The target is a stage 0 sporulation protein A homolog from Desulfosporosinus, possibly a single domain of the full protein.

Target sequence: MPSELILVVDDNAGIRGLLKEVLESKGYKVEIAQNGKEAIEKFHKCVPSVVLLDSRMPGMNGVKVAEILKAVSPELPIIMISSYSEQRDIKIAQEKGFVSYSLTKPFDINEINKLLHTFLFHEVD

Starting minibinder, 83 residues: MEELYRQLRPVFGSRREQEALAAFVIFKFVEEGATPDEARRAIIRHLRREYPRFARLSDEEADRYARILVRLAQEYLEEMRRQ

The predicted pose of the binder on its target:
């Protein structure tokens, strides 16, 4: 699936850099954003196939970002990355359809790669 | 909403791009508390910076497309409130 675009939204520069490097090495195109405002602004610029979205970001609730994106693009896969303390709120967001899947920090890079392959295989169709 | 999307097609070639621009305007309303006029100006500034075809439009044409995007976002907000 070369040229599929992943939008990575995380306020931690180390995590953004790691995910960009790893995912690009697998053939994906990657755009990064460090907060929800930047994510929304880049979303219309890059038009991603999947969004990896940190639930805890300064100044904005990741669940609210997911709600807005799903309102305009109901089929867009949104994978939330969260802490254990946020799991209850993320489960509620999943039940409402705003979140496609959730991962708990710390996450396994190989797990993310497998997960993206699964969603993009289904979404490309 | 389909008529509004049709009107955007001459400048924004894909439905996904059009949906993403609607999300930008929704964000201005929901998170920034923008009035429709403030949101319209914000989307014009953003599009002139990010879209070469939009940057070449006259001020009148740019304003027309921005008003369509604002209306589209308002229709999404109406849908969200009904749920």
């Amino acid at each position: 699936m070369p040229s599929e675009l992943i939008l990575v939204v995380d306020d931690n520069a180390g995590i953004r850099g790691l995910l960009k490097e790893v995912l690009e090495s697998k053939g994906y195109k990657v755009e990064i954003a460090q907060n929800g405002k930047e994510a929304i602004e880049k979303f219309h610029k890059c038009v991603p196939s999947v969004v990896l979205l940190d639930s805890r970001m300064p100044g904005m609730n990741g669940v609210k970002v997911a709600e807005i994106l799903k309102a305009v693009s109901p089929e867009l896969p949104i994978i939330m990355i969260s802490s254990y303390s946020e799991q209850r709120d993320i489960k509620i967001a999943q039940e409402k359809g705003f979140v496609s899947y959730s991962l708990t920090k710390p996450f396994d890079i190989n797990e993310i790669n497998k997960l993206l392959h699964t969603f993009l295989f289904h979404e490309v169709d | 909403m389909e008529e509004l999307y049709r009107q955007l097609r001459p400048v924004f070639g894909s439905r996904r791009e059009q949906e993403a621009l609607a999300a930008f305007v929704i964000f201005k309303f929901v998170e920034e508390g923008a009035t429709p006029d403030e949101a319209r100006r914000a989307i014009i500034r953003h599009l002139r910076r990010e879209y070469p075809r939009f940057a070449r439009l006259s001020d009148e044409e740019a304003d027309r497309y921005a008003r369509i995007l604002v209306r589209l976002a308002q229709e999404y907000l109406e849908e969200m409130r009904r749920q």

The target's site is mostly helical. One stretch presents K37, I40, E41, F43, H44 and K45, another presents K64, E67, I68, L69, A71 and V72, and loops add V47, P48, S49 and M60. The starting binder meets it mainly through helix 2, with support from helices 3 and 5.

All structures and binding outcomes here are computational estimates, and none has been measured. Each variant makes substitutions in the template, meaning the best binder design so far.

## Variant 1: A23→V, Y76→F

Binder A23 in helix 2 rests against target V72, and Y76 in helix 5 covers target A71 and V72. Due to A23→V and Y76→F, the predicted interaction is undermined, and the starting design remains the template. No reliable bound structure emerges. Valine may crowd a close fit, or the tyrosine hydroxyl may matter.

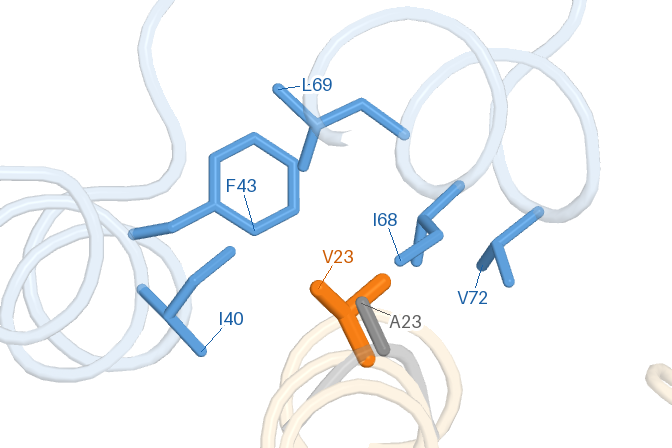
A23→V, with the old side chain gray, the new one orange and target residues, including I68, L69 and V72, blue. Dashes in these pictures mark polar contacts in a single prediction; the discussion ignores those that don't recur across predictions.

## Variant 2: E19→V, Y51→N

Binder E19 in helix 2 lies against target V72, while the binder's loop residue Y51 grazes target H44. In the E19→V, Y51→N variant, the modelled interaction is greatly weakened, so neither is kept. The binder cannot be placed with confidence. Both side chains become shorter, so lost reach is one possible cause.

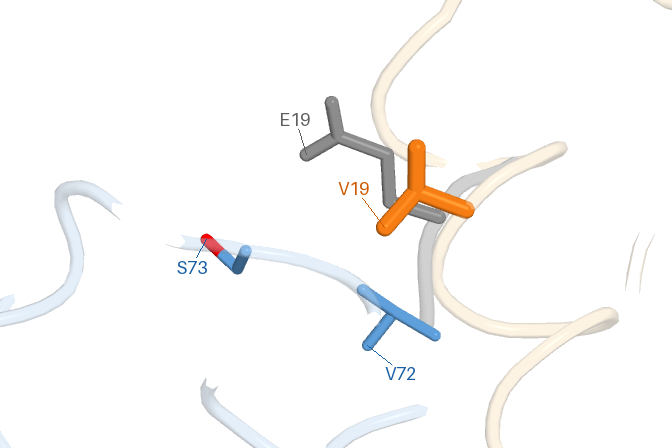
E19→V beside target V72 and S73.

## Variant 3: E50→D, Y76→K

Binder E50 in helix 3 forms a salt bridge with target K45, and binder Y76 covers target A71 and V72. Built from the template, the E50→D, Y76→K variant is predicted to be the weaker binder and is dropped. Its contacts are uncertain. A charged lysine plausibly suits that nonpolar patch less than a ring does, though its effect is not isolated.

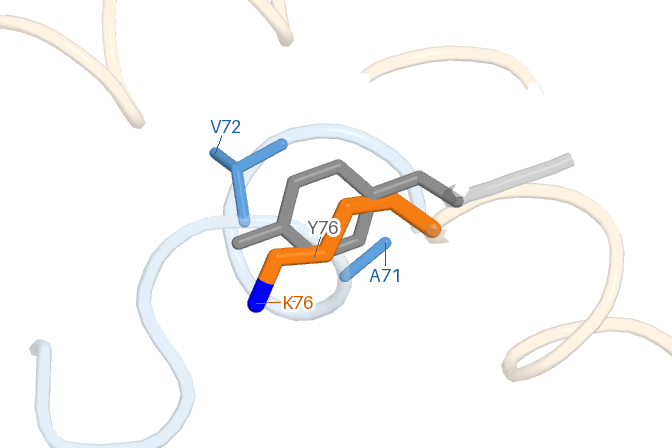
Y76→K beside target A71 and V72.

## Variant 4: I26→V, E31→T, Y76→W

In binder helix 2, I26 contacts target I68 and E31 contacts target M60; binder Y76 lies over target A71 and V72. On this prediction, I26→V, E31→T and Y76→W would make binding weaker, and the template stands. Without a dependable structure, lost packing from the smaller residues cannot be distinguished from crowding by tryptophan.

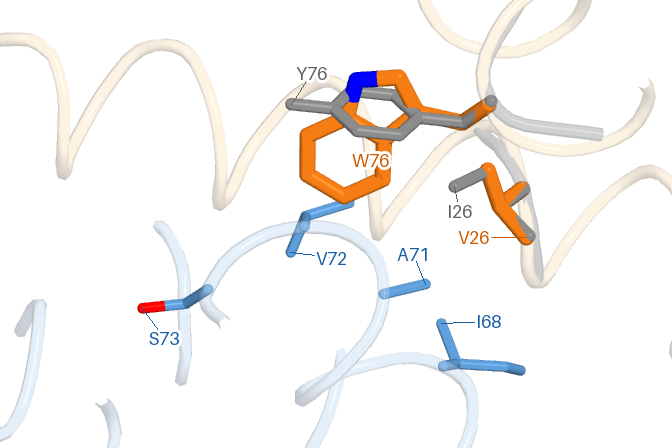
Y76→W and I26→V, laid onto the earlier design's pose, near target I68, A71 and V72.

## Variant 5: R16→K, A22→E, F24→I

In helix 2, binder R16 lies along target V47 and hydrogen-bonds to the backbone of target P48. Binder A22 brushes target V72, and binder F24 meets target E41. Together, R16→K, A22→E and F24→I are computed to be strongly unfavorable and are discarded. No clear binding geometry results. Losing arginine's hydrogen-bonding group, adding charge beside a valine or removing the ring could each contribute.

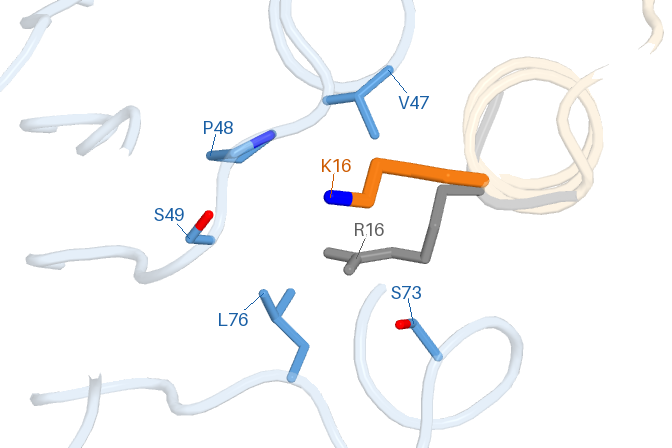
R16→K, laid onto the earlier design's pose, near target V47, P48 and S49.

## Variant 6: E17→K, F24→Y

Binder E17 in helix 2 only just reaches target V47, and binder F24 sits against target E41. Due to E17→K and F24→Y, the predicted interaction is reinforced, and this variant becomes the template.

Binder Y24 now spans target I40, E41 and H44, while binder K17 lightly touches target H44 and K45. Tyrosine keeps the ring and adds a polar tip, which may suit this partly polar surface. The charge reversal could also help, so neither substitution earns sole credit.

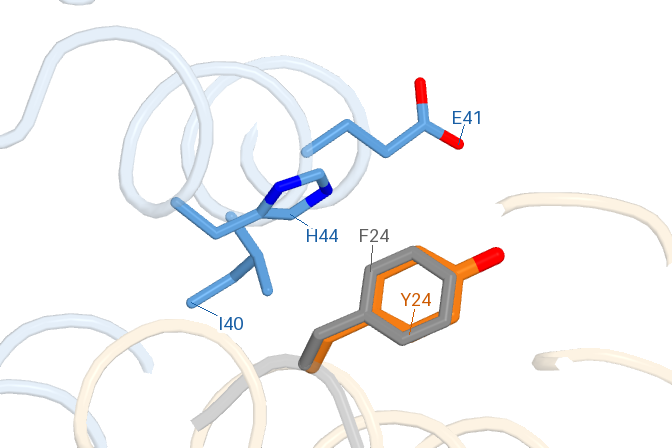
F24→Y beside target I40, E41 and H44.

## Variant 7: L21→V, E32→R

In helix 2, binder L21 presses against target H44, and binder E32 skims target K37. In the L21→V, E32→R variant, the computed interaction is much weakened, leaving the template unchanged. The complex is too uncertain to read. Valine may fall short of the histidine and favors helices less than leucine, while arginine may repel the target lysine.

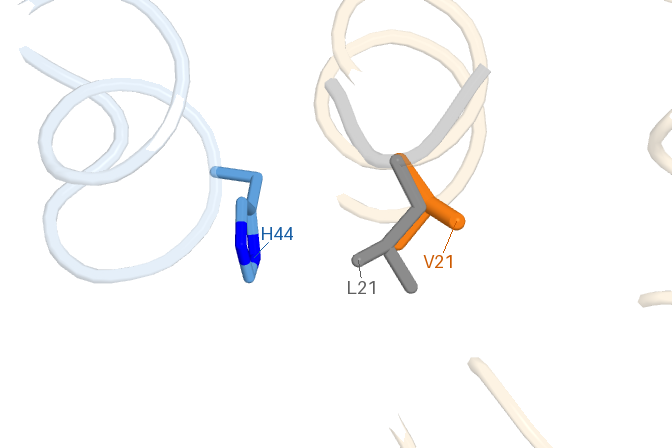
L21→V beside target H44.

## Variant 8: F27→L, E31→K

Binder F27 in helix 2 nestles among target K37, I40 and M60, and binder E31 also meets that methionine. The F27→L, E31→K variant is predicted to bind far more weakly than the template and is set aside. It has no trustworthy placement. Leucine may fill the space less well than a ring, and lysine may be unwelcome near target K37 and K64.

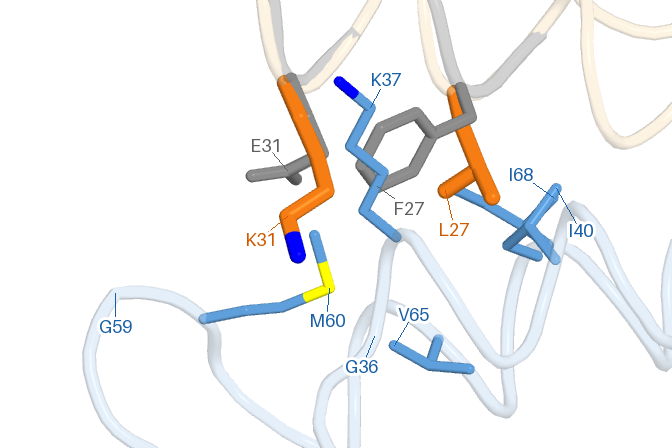
F27→L and E31→K, laid onto the earlier design's pose, near target K37, I40, M60 and I68.

## Variant 9: K17→L, F27→Y

Binder K17 makes glancing contact with target H44 and K45, and binder F27 sits among target K37, I40 and M60. On this prediction, K17→L with F27→Y would make binding weaker, so the template stays.

Binder L17 settles against target H44, and binder Y27 keeps target K37 and I40 but trades M60 for I68. Binder E31 gains target K64, while binder Y51 loses its packing against target H44. Leucine may disturb the arrangement around that histidine, but the two substitutions are not separated.

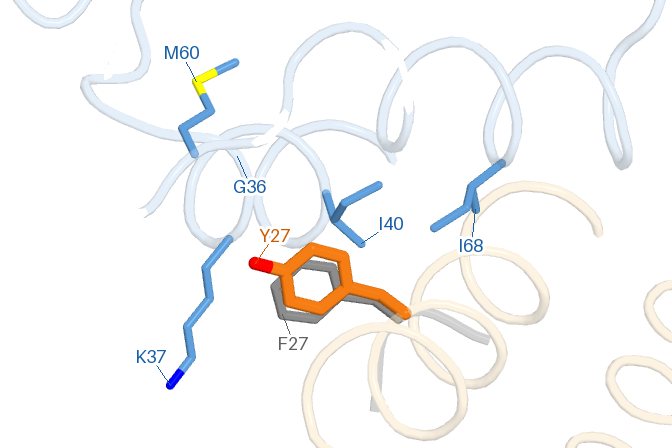
F27→Y among target K37, I40, M60 and I68.

## Variant 10: K17→E, L21→F, H46→Y

Binder K17 brushes target H44 and K45, and binder L21 leans on the same histidine. In helix 3, binder H46 contacts target E41 and H44, hydrogen-bonding to the latter. The combination of K17→E, L21→F and H46→Y is predicted to be strongly unfavorable and is not kept. No convincing complex forms in the model. Two larger rings may overcrowd target H44, and restoring the starting glutamate may add to the cost.

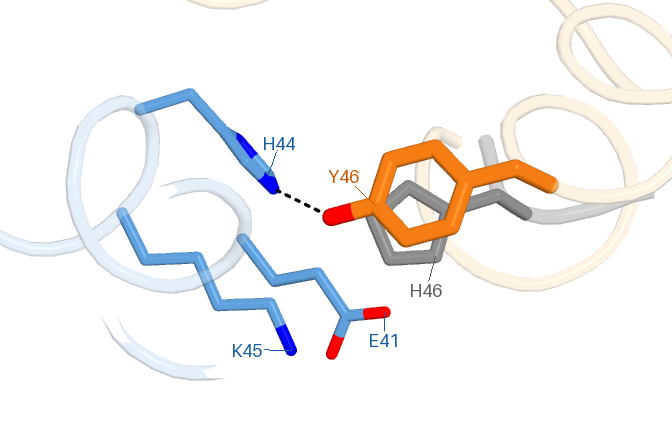
H46→Y beside target E41, H44 and K45.

## Variant 11: Y51→R, M80→A

In the template, binder Y51 lies against target H44 and hydrogen-bonds to its side chain and backbone. Binder M80 in helix 5 covers target E67 and A71. Due to Y51→R and M80→A, the modelled interaction is undermined, and the template holds.

Binder R51 preserves the hydrogen bonds but not the packing. Binder A80 scarcely reaches target A71, against which binder Y76 also stops packing. Binder A23 gains target F43 and binder E31 gains target K64, apparently too little to offset the lost coverage.

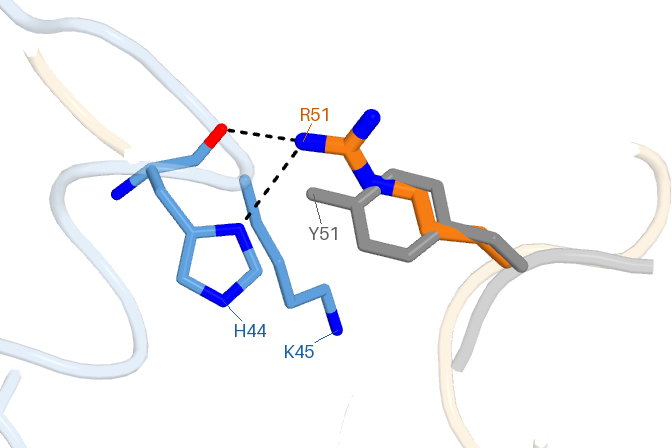
Y51→R beside target H44 and K45.

## Variant 12: G13→P, F27→Y, H46→T

Binder G13 lies in a loop without persistent target contact. Binder F27 meets target K37, I40 and M60, and binder H46 engages target E41 and H44. In the G13→P, F27→Y, H46→T variant, the predicted interaction is strengthened, and all three enter the template.

Binder Y27 retains the phenylalanine's partners, including the target M60 it loses in variant 9, while binder T46 only grazes target H44. Binder K17 now lies along target V47 and hydrogen-bonds to the backbone of target K45. Binder K28 is no longer close to the like charge of target K37, and binder E50 loses its salt bridge. Proline may stiffen the loop and threonine may make room around target H44. Since F27→Y appears in both a loss and a gain, its own contribution is unclear.

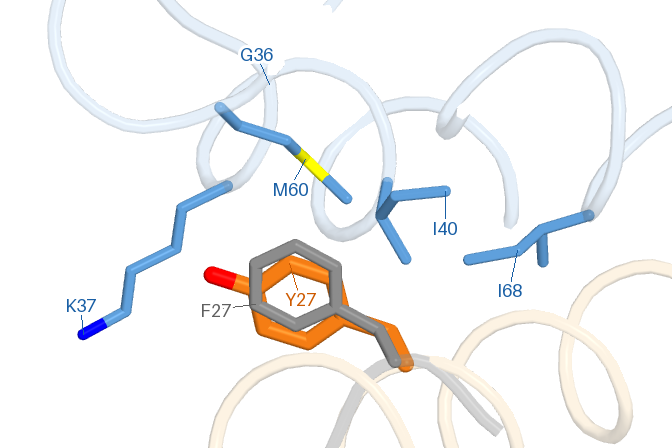
F27→Y with target G36, K37, I40, M60 and I68.

## Variant 13: R16→L, A22→F, A23→G

Binder R16 engages target V47 and the P48 backbone. Binder A22 and A23 touch target V72, the first only faintly. The R16→L, A22→F, A23→G variant is expected to bind much more weakly than the template and is discarded. Its position on the target is unresolved. Leucine's side chain cannot hydrogen-bond, phenylalanine adds bulk and glycine tends to loosen helices, so any could be responsible.

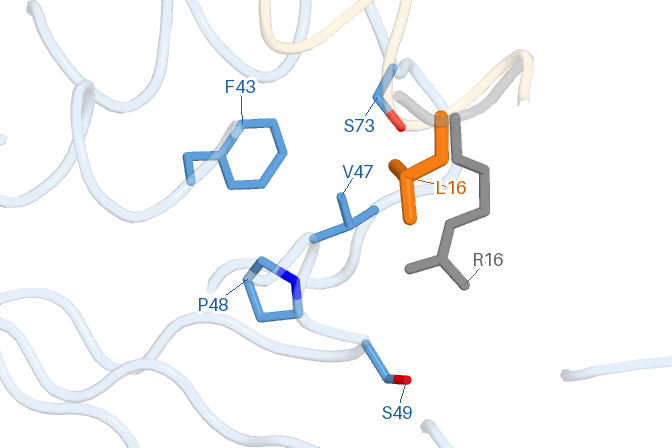
R16→L, laid onto the earlier design's pose, near target F43, V47 and P48.

## Variant 14: I26→T, E32→D, Y51→L

Binder I26 rests on target I68, binder E32 skims target K37, and binder Y51 holds target H44 through packing and hydrogen bonds. On this prediction, I26→T, E32→D and Y51→L would make binding far weaker, so none is retained. The new contacts cannot be assigned reliably. Plausible costs are a polar threonine facing a nonpolar partner and the loss of tyrosine's ring and hydroxyl.

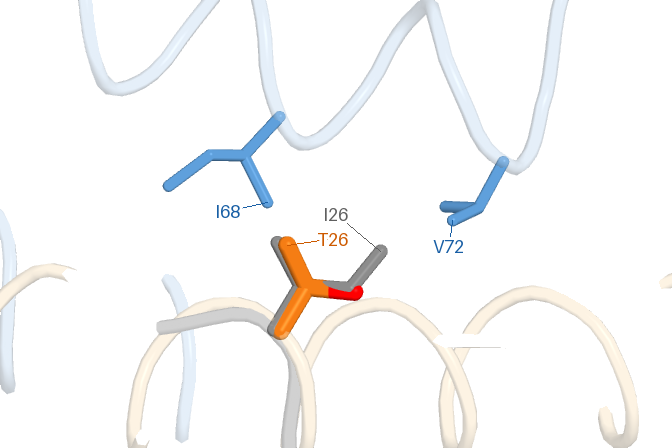
I26→T beside target I68 and V72.

## Variant 15: E50→D, E75→L

Binder E50 now touches target K45 without a salt bridge, and binder E75 in helix 5 has no lasting target contact. Together, E50→D and E75→L are computed to be favorable, and both carry forward.

Binder D50 still contacts target K45 but sits near the like charge of target E41, and binder L75 finds no steady partner. These contacts do not explain the gain. E50→D also appears in variant 3, so it is at least tolerated with a different template and companion substitution.

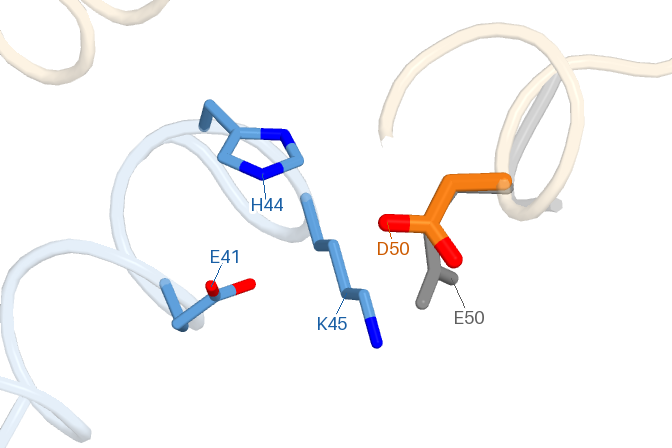
E50→D beside target E41, H44 and K45.

## Variant 16: E19→K, K28→L

In helix 2, binder E19 lies against target V72, while binder K28 has no consistent target contact. Due to E19→K and K28→L, the predicted interaction is reinforced, and this variant becomes the template.

Binder K19 keeps target V72, binder L28 makes no steady contact, and binder E31 gains target K64. Glutamate and lysine both offer a flexible carbon stem, unlike the valine of variant 2, so reach may matter more than charge at position 19. The source of the gain is not isolated.

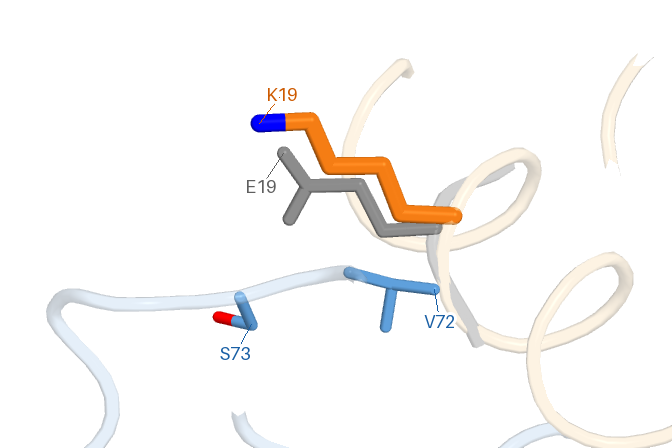
E19→K beside target V72 and S73.

## The resulting design

Variant 16 is the best design overall, with a confidently modelled interface and far better predicted binding than the start. It carries G13→P, E17→K, E19→K, F24→Y, F27→Y, K28→L, H46→T, E50→D and E75→L.

Final sequence: MEELYRQLRPVFPSRRKQKALAAYVIYLFVEEGATPDEARRAIIRTLRRDYPRFARLSDEEADRYARILVRLAQLYLEEMRRQ

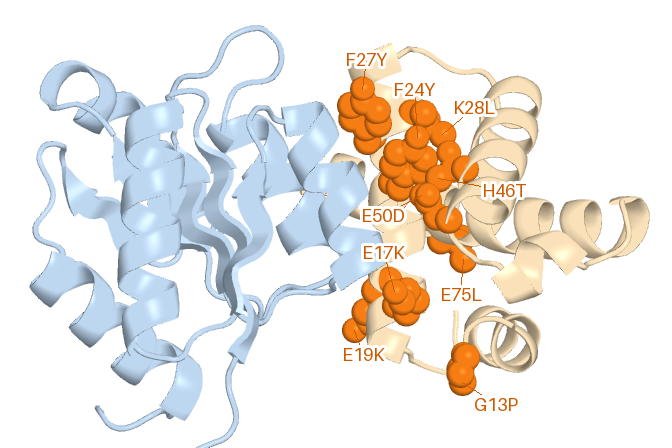
The whole final complex, with the target pale blue, the binder pale orange and side chains that differ from the start as orange spheres.

## What this target wants

The predictions favor an interface carried by binder helix 2. Aromatic rings at positions 24 and 27 cover the target surface around I40, while small alanines at 20 and 23 fit against target F43, H44 and V72. Nonpolar binder L21 and I26 meet target H44 and I68, respectively. Long hydrogen-bond donors at 16 and 17 reach the target backbone at H44, K45 and V47. A long side chain at 19 meets target V72, and binder E31 lies against target M60 and K64.

Beyond that helix, the models favor binder Y51 for both packing and hydrogen bonding at target H44, and accept a small residue at 46 and an acidic one at 50. Binder Y76 and M80 supply broad, largely nonpolar cover around target A71.

The predictions disfavor variants that crowd target H44, replace binder A23 or R16, remove interface rings or shorten nonpolar contact residues. Because every variant combines substitutions, these preferences for individual positions remain inferences.